Student: The target is the flagellar protein FliL from Aestuariispira insulae: MPPMVQKLKRLLSLACLMLALGYMGGHAAYAEDDDGEALPTYYPLPGLAVQYESKNCGYRTVVIEAQLQLADAKHIERVTAYSPRIMADLYAAVSRYLDKNKKINDNPVKQIIKTVSNKTLGRGQVTDVLIMNVLNH

The starting design is a 72-residue minibinder: HLSPGGRRDRRRMLRRLLRYYERKVISYAAKGMRALAARGDGGERERRLKHYADKLEDNIRKLADTRAQLAQ

Co-folded model of the target and the binder:
């Protein structure tokens, strides 16, 4: 038996076993055709370090680690090219937010990141923002 | 360590990747079966078989990696 036929048959048996044992979700059984859903694309932004003056007259540094969910993976190089402009605008906008509110709330910050990023990248380019971490120094 | 919101976001990302890789495993398994059933000998058939075997293997590995990350 040709080596490639043997390898493919072993892989098919493994896939069938995984399906039979419930290792794969039932939703896959309805989508036999590849219906064109693209690989989910998440772009990790550089750490956004923001300083603000607390009520106690001390300066604090917050580092926000976020990812952009992109509508289209084809734009990754474009996002990378605009990253410095996006980060500068984020620094300004998040600094203003912190000066007013004195704390990080996830949803307002996600909206700021989404709005600022889409202003540079174009409407609808960022579909969601994930805040992976908020580090206080 | 991640905030509660960060853990929720990470799990949502991983579940979305998991669904993607599951669909790819099924898709390449179907394509591999069609390639095995196709008549013909020669380099073109072998290239198709190699292509689908490689893709199936890759997506199975990524599926397993994604499930392992979700278990963390």
């Amino acid at each position: 038996m040709p080596p490639m036929v043997q390898k493919l048959k072993r892989l098919l048996s493994l896939a069938c076993l995984m399906l039979a044992l419930g290792y794969m979700g039932g939703h896959a059984a309805y989508a036999e055709d590849d219906d064109g859903e693209a690989l989910p694309t998440y772009y990790p932004l550089p750490g956004l370090a923001v300083q603000y003056e607390s009520k106690n007259c001390g300066y604090r540094t917050v580092v926000i680690e976020a990812q952009l969910q992109l509508a289209d993976a084809k734009h990754i190089e474009r996002v990378t090219a605009y990253s410095p402009r996006i980060m500068a605008d984020l620094y300004a906008a998040v600094s203003r937010y912190l000066d007013k509110n004195k704390k990080i709330n996830d949803n307002p910050v996600k909206q700021i990141i989404k709005t600022v990023s889409n202003k540079t990248l174009g409407r609808g380019q960022v579909t969601d923002v994930l805040i992976m971490n908020v580090l206080n120094h | 360590h991640l905030s509660p919101g960060g853990r929720r976001d990470r799990r949502r990302m991983l579940r979305r990747l998991l669904r993607y890789y599951e669909r790819k495993v099924i898709s390449y398994a179907a394509k591999g079966m069609r390639a095995l059933a196709a008549r013909g000998d020669g380099g073109e058939r072998e290239r198709r078989l190699k292509h689908y075997a490689d893709k199936l293997e890759d997506n199975i590995r990524k599926l397993a990696d994604t499930r392992a990350q979700l278990a963390q």

How does it sit?

Tutor: Its first helix meets the target's strands and loops, while both its helices lie against the target's hydrophobic N-terminal helix. All structures and outcomes here are computed, not measured.

Student: Binder Glu22 touches target Met24 and hydrogen-bonds to Gly25's backbone. What does E22S do to affinity?

Tutor: It raises predicted affinity and becomes the running best. Serine keeps both contacts, and binder Leu18 reaches target Gly25. A smaller side chain probably lets this loop settle closer.

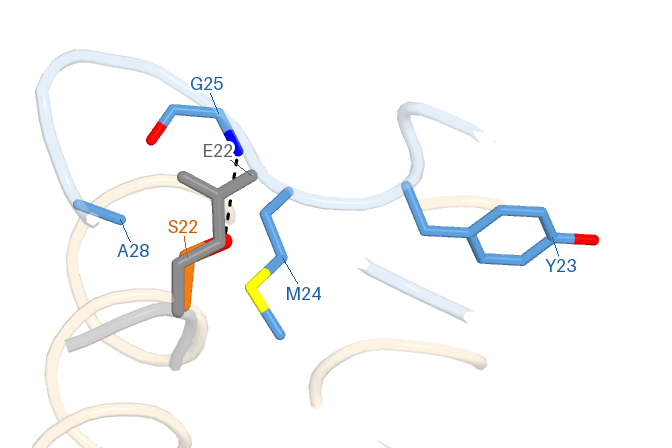
E22S near target Met24 and Gly25, with the old side chain gray, the new orange and target residues blue. The close-ups each come from a single predicted structure, whose polar contacts are dashed; the text follows the consensus of the predictions, so the two can differ.

Student: Binder Asp9 salt-bridges target Lys110, touches Leu130 and hydrogen-bonds to Ile131's backbone. What happens with D9Y?

Tutor: Predicted affinity falls sharply, and no reliable placement emerges. A bulky, neutral ring presumably cannot replace the carboxylate.

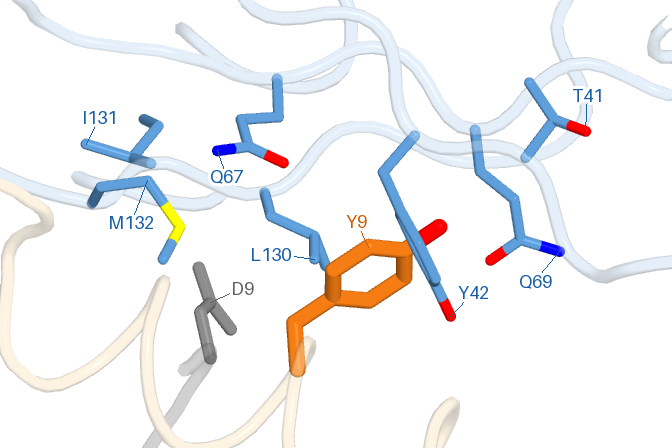
D9Y, laid onto the earlier pose, near target Leu130, Ile131 and Met132.

Student: Binder Met33 touches target Leu12, and binder Lys50 touches target Met4. Do M33Q and K50E together make a better or worse binder?

Tutor: Neither; the prediction is comparable, and the pair is not kept. Both contacts survive, though the mutations' separate effects are unknown.

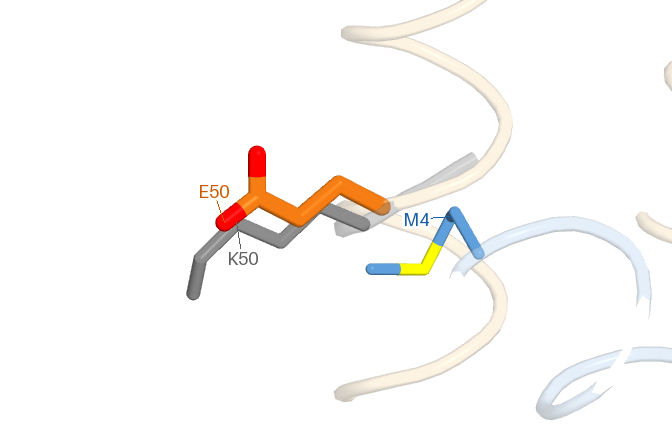
K50E beside target Met4.

Student: Would D9E, at the aspartate paired with target Lys110, loosen the hold?

Tutor: No, it tightens the modelled hold, giving a new running best. Glutamate keeps aspartate's contacts and adds target Met132, whose backbone now bonds to binder Ser3. The same charge with longer reach seems to suit this strand.

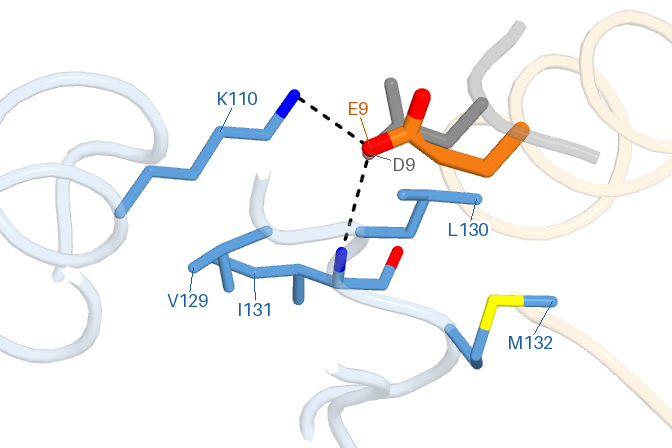
D9E with target Lys110, Leu130, Ile131 and Met132.

Student: Binder Leu17 rests on target Pro40, and binder Leu49 grazes target Met4, Val5 and Leu8. What do L17W and L49A do?

Tutor: They raise predicted affinity, and both join the running best. Trp17 lies against target Pro40 and Tyr42 and hydrogen-bonds to Pro40's backbone. Ala49 sits snugly against the residues leucine grazed, and binder Glu46 reaches target Pro2 and Pro3. Either the broader ring or the closer helix approach could explain the gain.

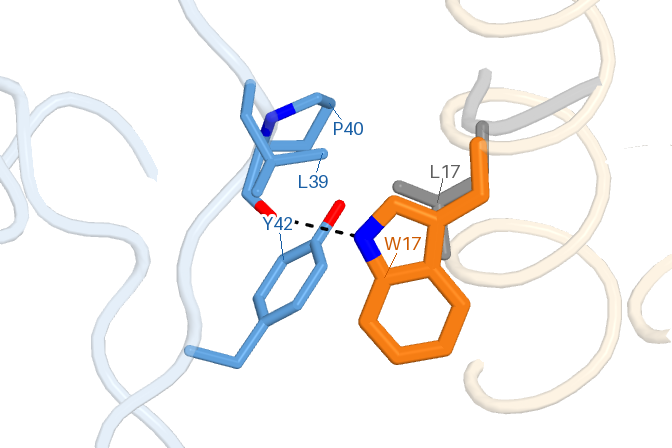
L17W with target Leu39, Pro40 and Tyr42.

Student: Binder Arg67 lies against target Tyr23 and hydrogen-bonds to the backbone from Gly22 to Met24. What happens with R67V?

Tutor: Predicted affinity drops steeply and the binder shifts. Valine only brushes target Leu21 and Gly22. It lacks arginine's reach and hydrogen-bond donors, which probably secure this loop.

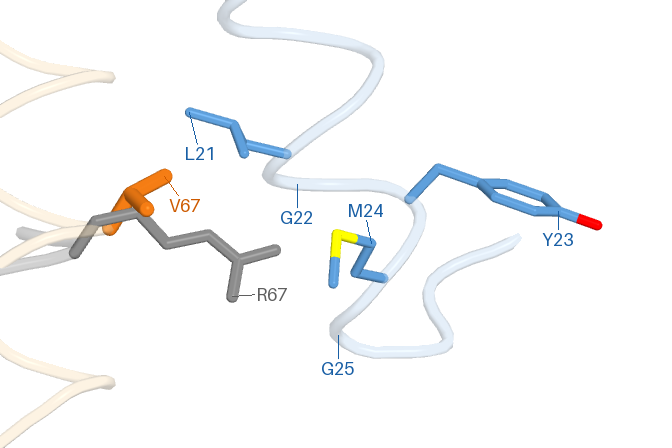
R67V beside target Leu21 through Gly25.

Student: Binder Glu9 pairs with target Lys110, while binder Asp54 has no steady partner. Is the design better or worse with E9M and D54N?

Tutor: Much worse, by prediction, and the pose moves. Met9 retains only target Met132, and Asn54 skims target Lys7. Losing the carboxylate at 9 is the likelier cause, given D9Y, but this pair cannot isolate it.

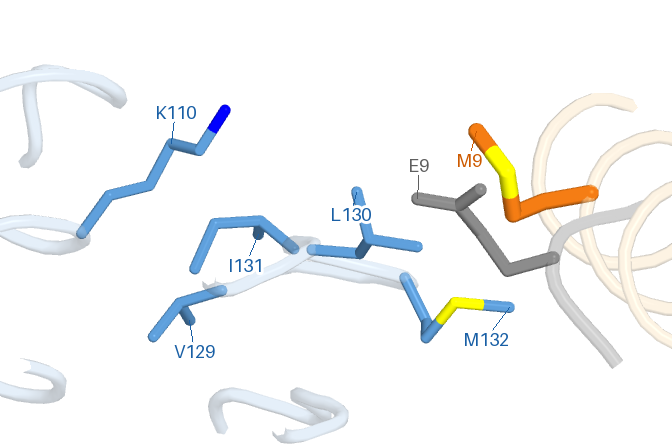
E9M with target Lys110, Ile131 and Met132.

Student: Would K50E alone, where the lysine touches target Met4, loosen the hold?

Tutor: Yes, the predicted hold loosens greatly. Glu50 still touches Met4, but binder Ser22 loses target Met24 and Gly25. This mutation was tolerated alongside M33Q in an earlier design, so context seems to matter; the local contacts don't explain why.

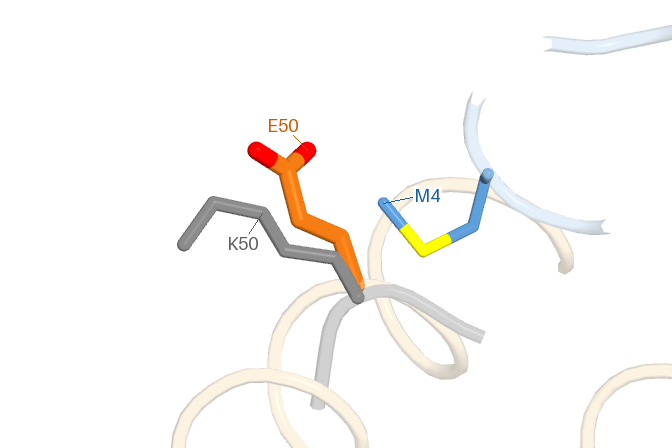
K50E next to target Met4.

Student: Binder Ser22 touches target Met24 and bonds to Gly25's backbone. What does S22Q do?

Tutor: It reduces predicted affinity. Glutamine gives up both partners for target Leu19. As with the original glutamate, a longer side chain seems to fit less well.

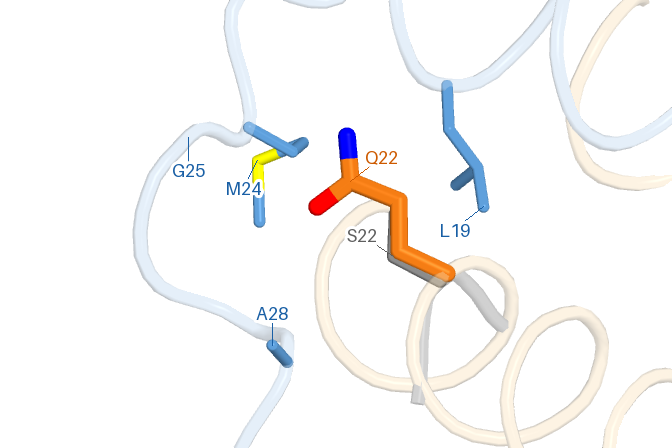
S22Q with target Leu19, Met24 and Gly25.

Student: Binder Ala29 lightly contacts target Leu12 and Ala15. What happens with A29I?

Tutor: Predicted affinity holds about steady, so alanine stays. Isoleucine meets both more fully, but binder Leu36 loses target Val5 and binder Arg67 loses its bond to target Gly22. Gains and losses may cancel.

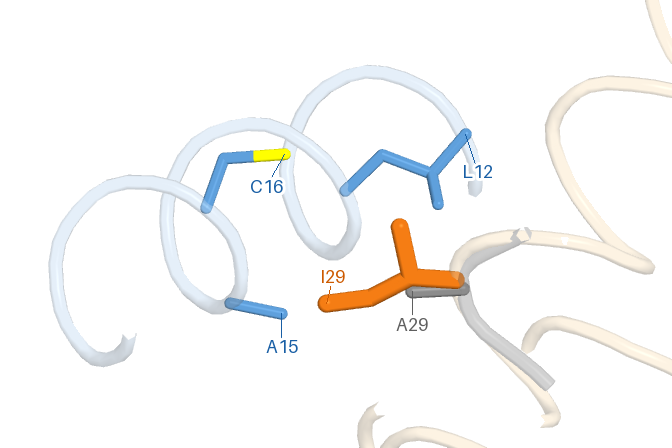
A29I with target Leu12, Ala15 and Cys16.

Student: Binder Val25 touches target Met24, and binder Glu57 salt-bridges target Lys7 and touches Leu11. Do V25S and E57F make a better or worse binder?

Tutor: A far worse one, as modelled. Ser25 meets target Leu19 instead, and Phe57 finds no stable partner. A hydrophobic contact and a charge pair vanish together, so either could be responsible.

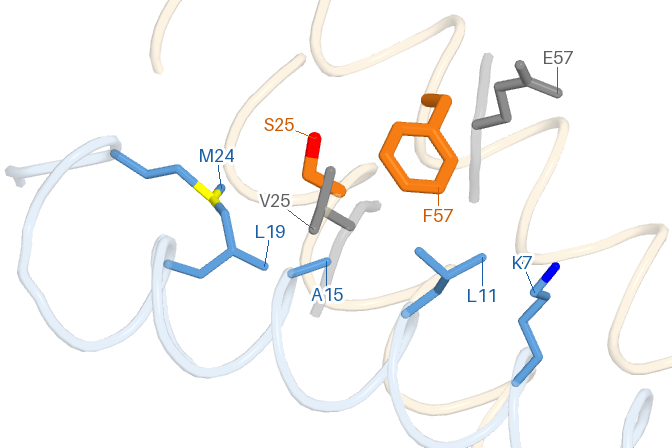
V25S and E57F with target Lys7, Leu11, Leu19 and Met24.

Student: Binder Ala53 sits against target Lys7 and Leu8. Would A53P loosen the hold?

Tutor: Yes, the computed hold is far weaker. Proline merely grazes target Leu11, and binder Ser22 loses its loop contacts. Lacking a backbone NH, proline probably distorts the binder's second helix.

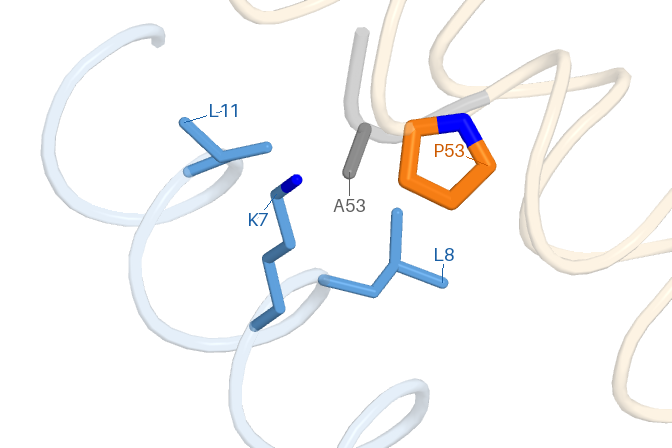
A53P with target Lys7, Leu8 and Leu11.

Student: Binder Tyr20 spans target Glu37 to Pro40. What does Y20H do?

Tutor: It greatly reduces predicted affinity. Histidine keeps only target Leu39, and binder Trp17 no longer rests against target Pro40. The smaller, more polar ring apparently covers too little of this loop.

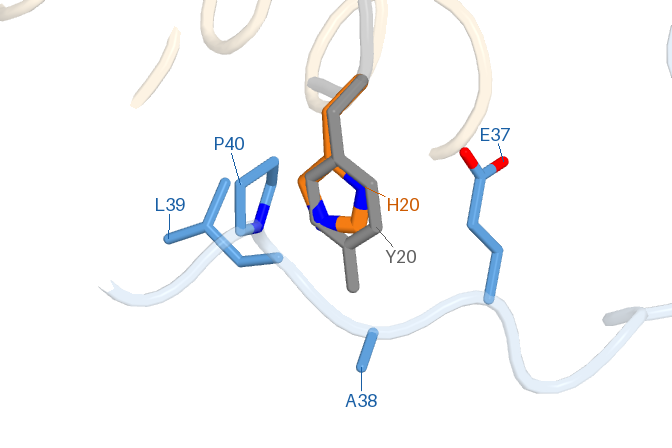
Y20H with target Glu37, Ala38, Leu39 and Pro40.

Student: What happens when K50I replaces the lysine beside target Met4?

Tutor: Predicted affinity falls a long way. The binder moves, Ile50 meets target Lys7 instead, and binder Ser22 loses its loop contacts. A short, branched side chain may sit poorly here.

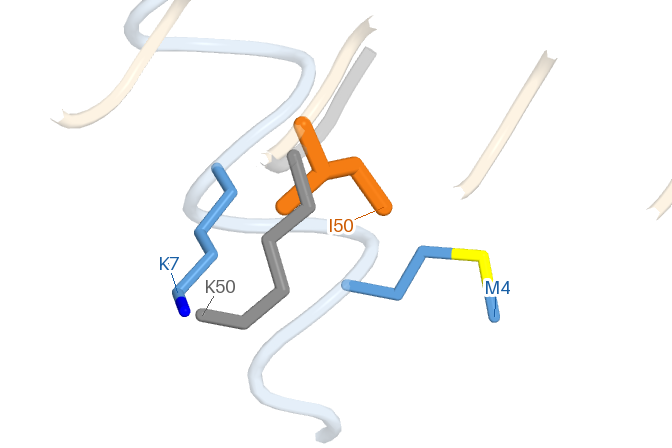
K50I with target Met4 and Lys7, the old binder laid onto the new pose.

Student: Binder Tyr52 touches target Leu8. Does Y52L make a better or worse binder?

Tutor: Neither; it is predicted to be comparable, and tyrosine stays. Leucine also touches Leu8, suggesting that a nonpolar surface is enough.

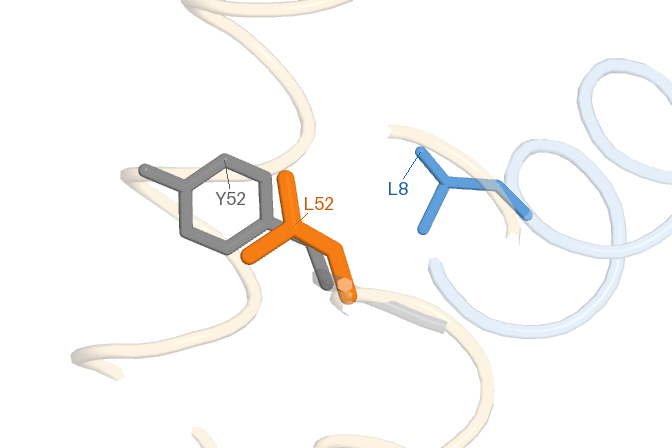
Y52L beside target Leu8.

Student: Would K50Y, again at the lysine touching target Met4, loosen the hold?

Tutor: Yes, it greatly loosens the modelled hold. Tyrosine keeps Met4, yet the pose shifts and binder Ser22 again loses its partners. Touching Met4 appears insufficient, and the contacts leave lysine's advantage unexplained.

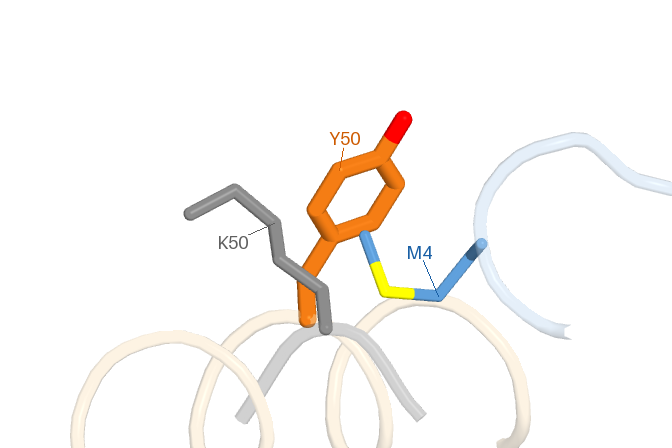
K50Y beside target Met4.

Student: Which design is best overall?

Tutor: The one carrying E22S, D9E, L17W and L49A, predicted to bind far better than the start, with a confidently modelled interface: HLSPGGRRERRRMLRRWLRYYSRKVISYAAKGMRALAARGDGGERERRAKHYADKLEDNIRKLADTRAQLAQ

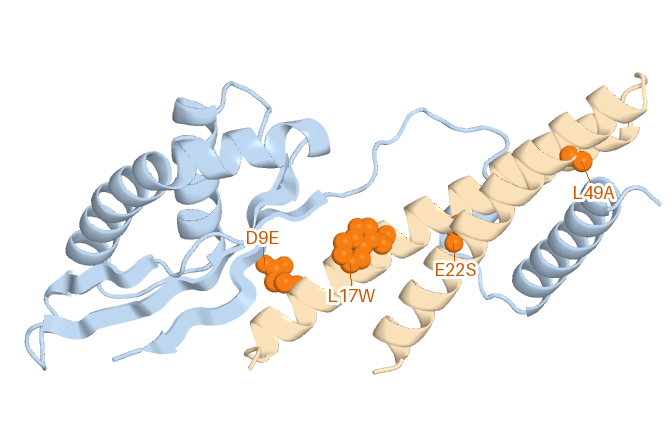
The final complex, with the target pale blue, the binder pale orange and side chains that differ from the start as orange spheres.

Student: What does this target want from a binder?

Tutor: On the binder's first helix, the predictions favor a carboxylate at 9, preferably glutamate, for target Lys110 and Ile131's backbone. They favor tyrosine at 20 over the target's Glu37 to Pro40 loop, and a small serine at 22 beside target Met24 and Gly25. Tryptophan at 17 and alanine at 49 are favored as a pair.

On the second helix, they favor arginine at 67 for the target's loop backbone, alanine at 53 against the target's helix, and lysine at 50 in this design. Binder Val25 and Glu57 look worth keeping, though they were only changed together. Positions 29 and 52 tolerate the hydrophobic swaps tried.

The predictions argue against neutral residues at 9, long side chains at 22, a smaller ring at 20, proline at 53, and trading Arg67's hydrogen bonds for a short nonpolar group.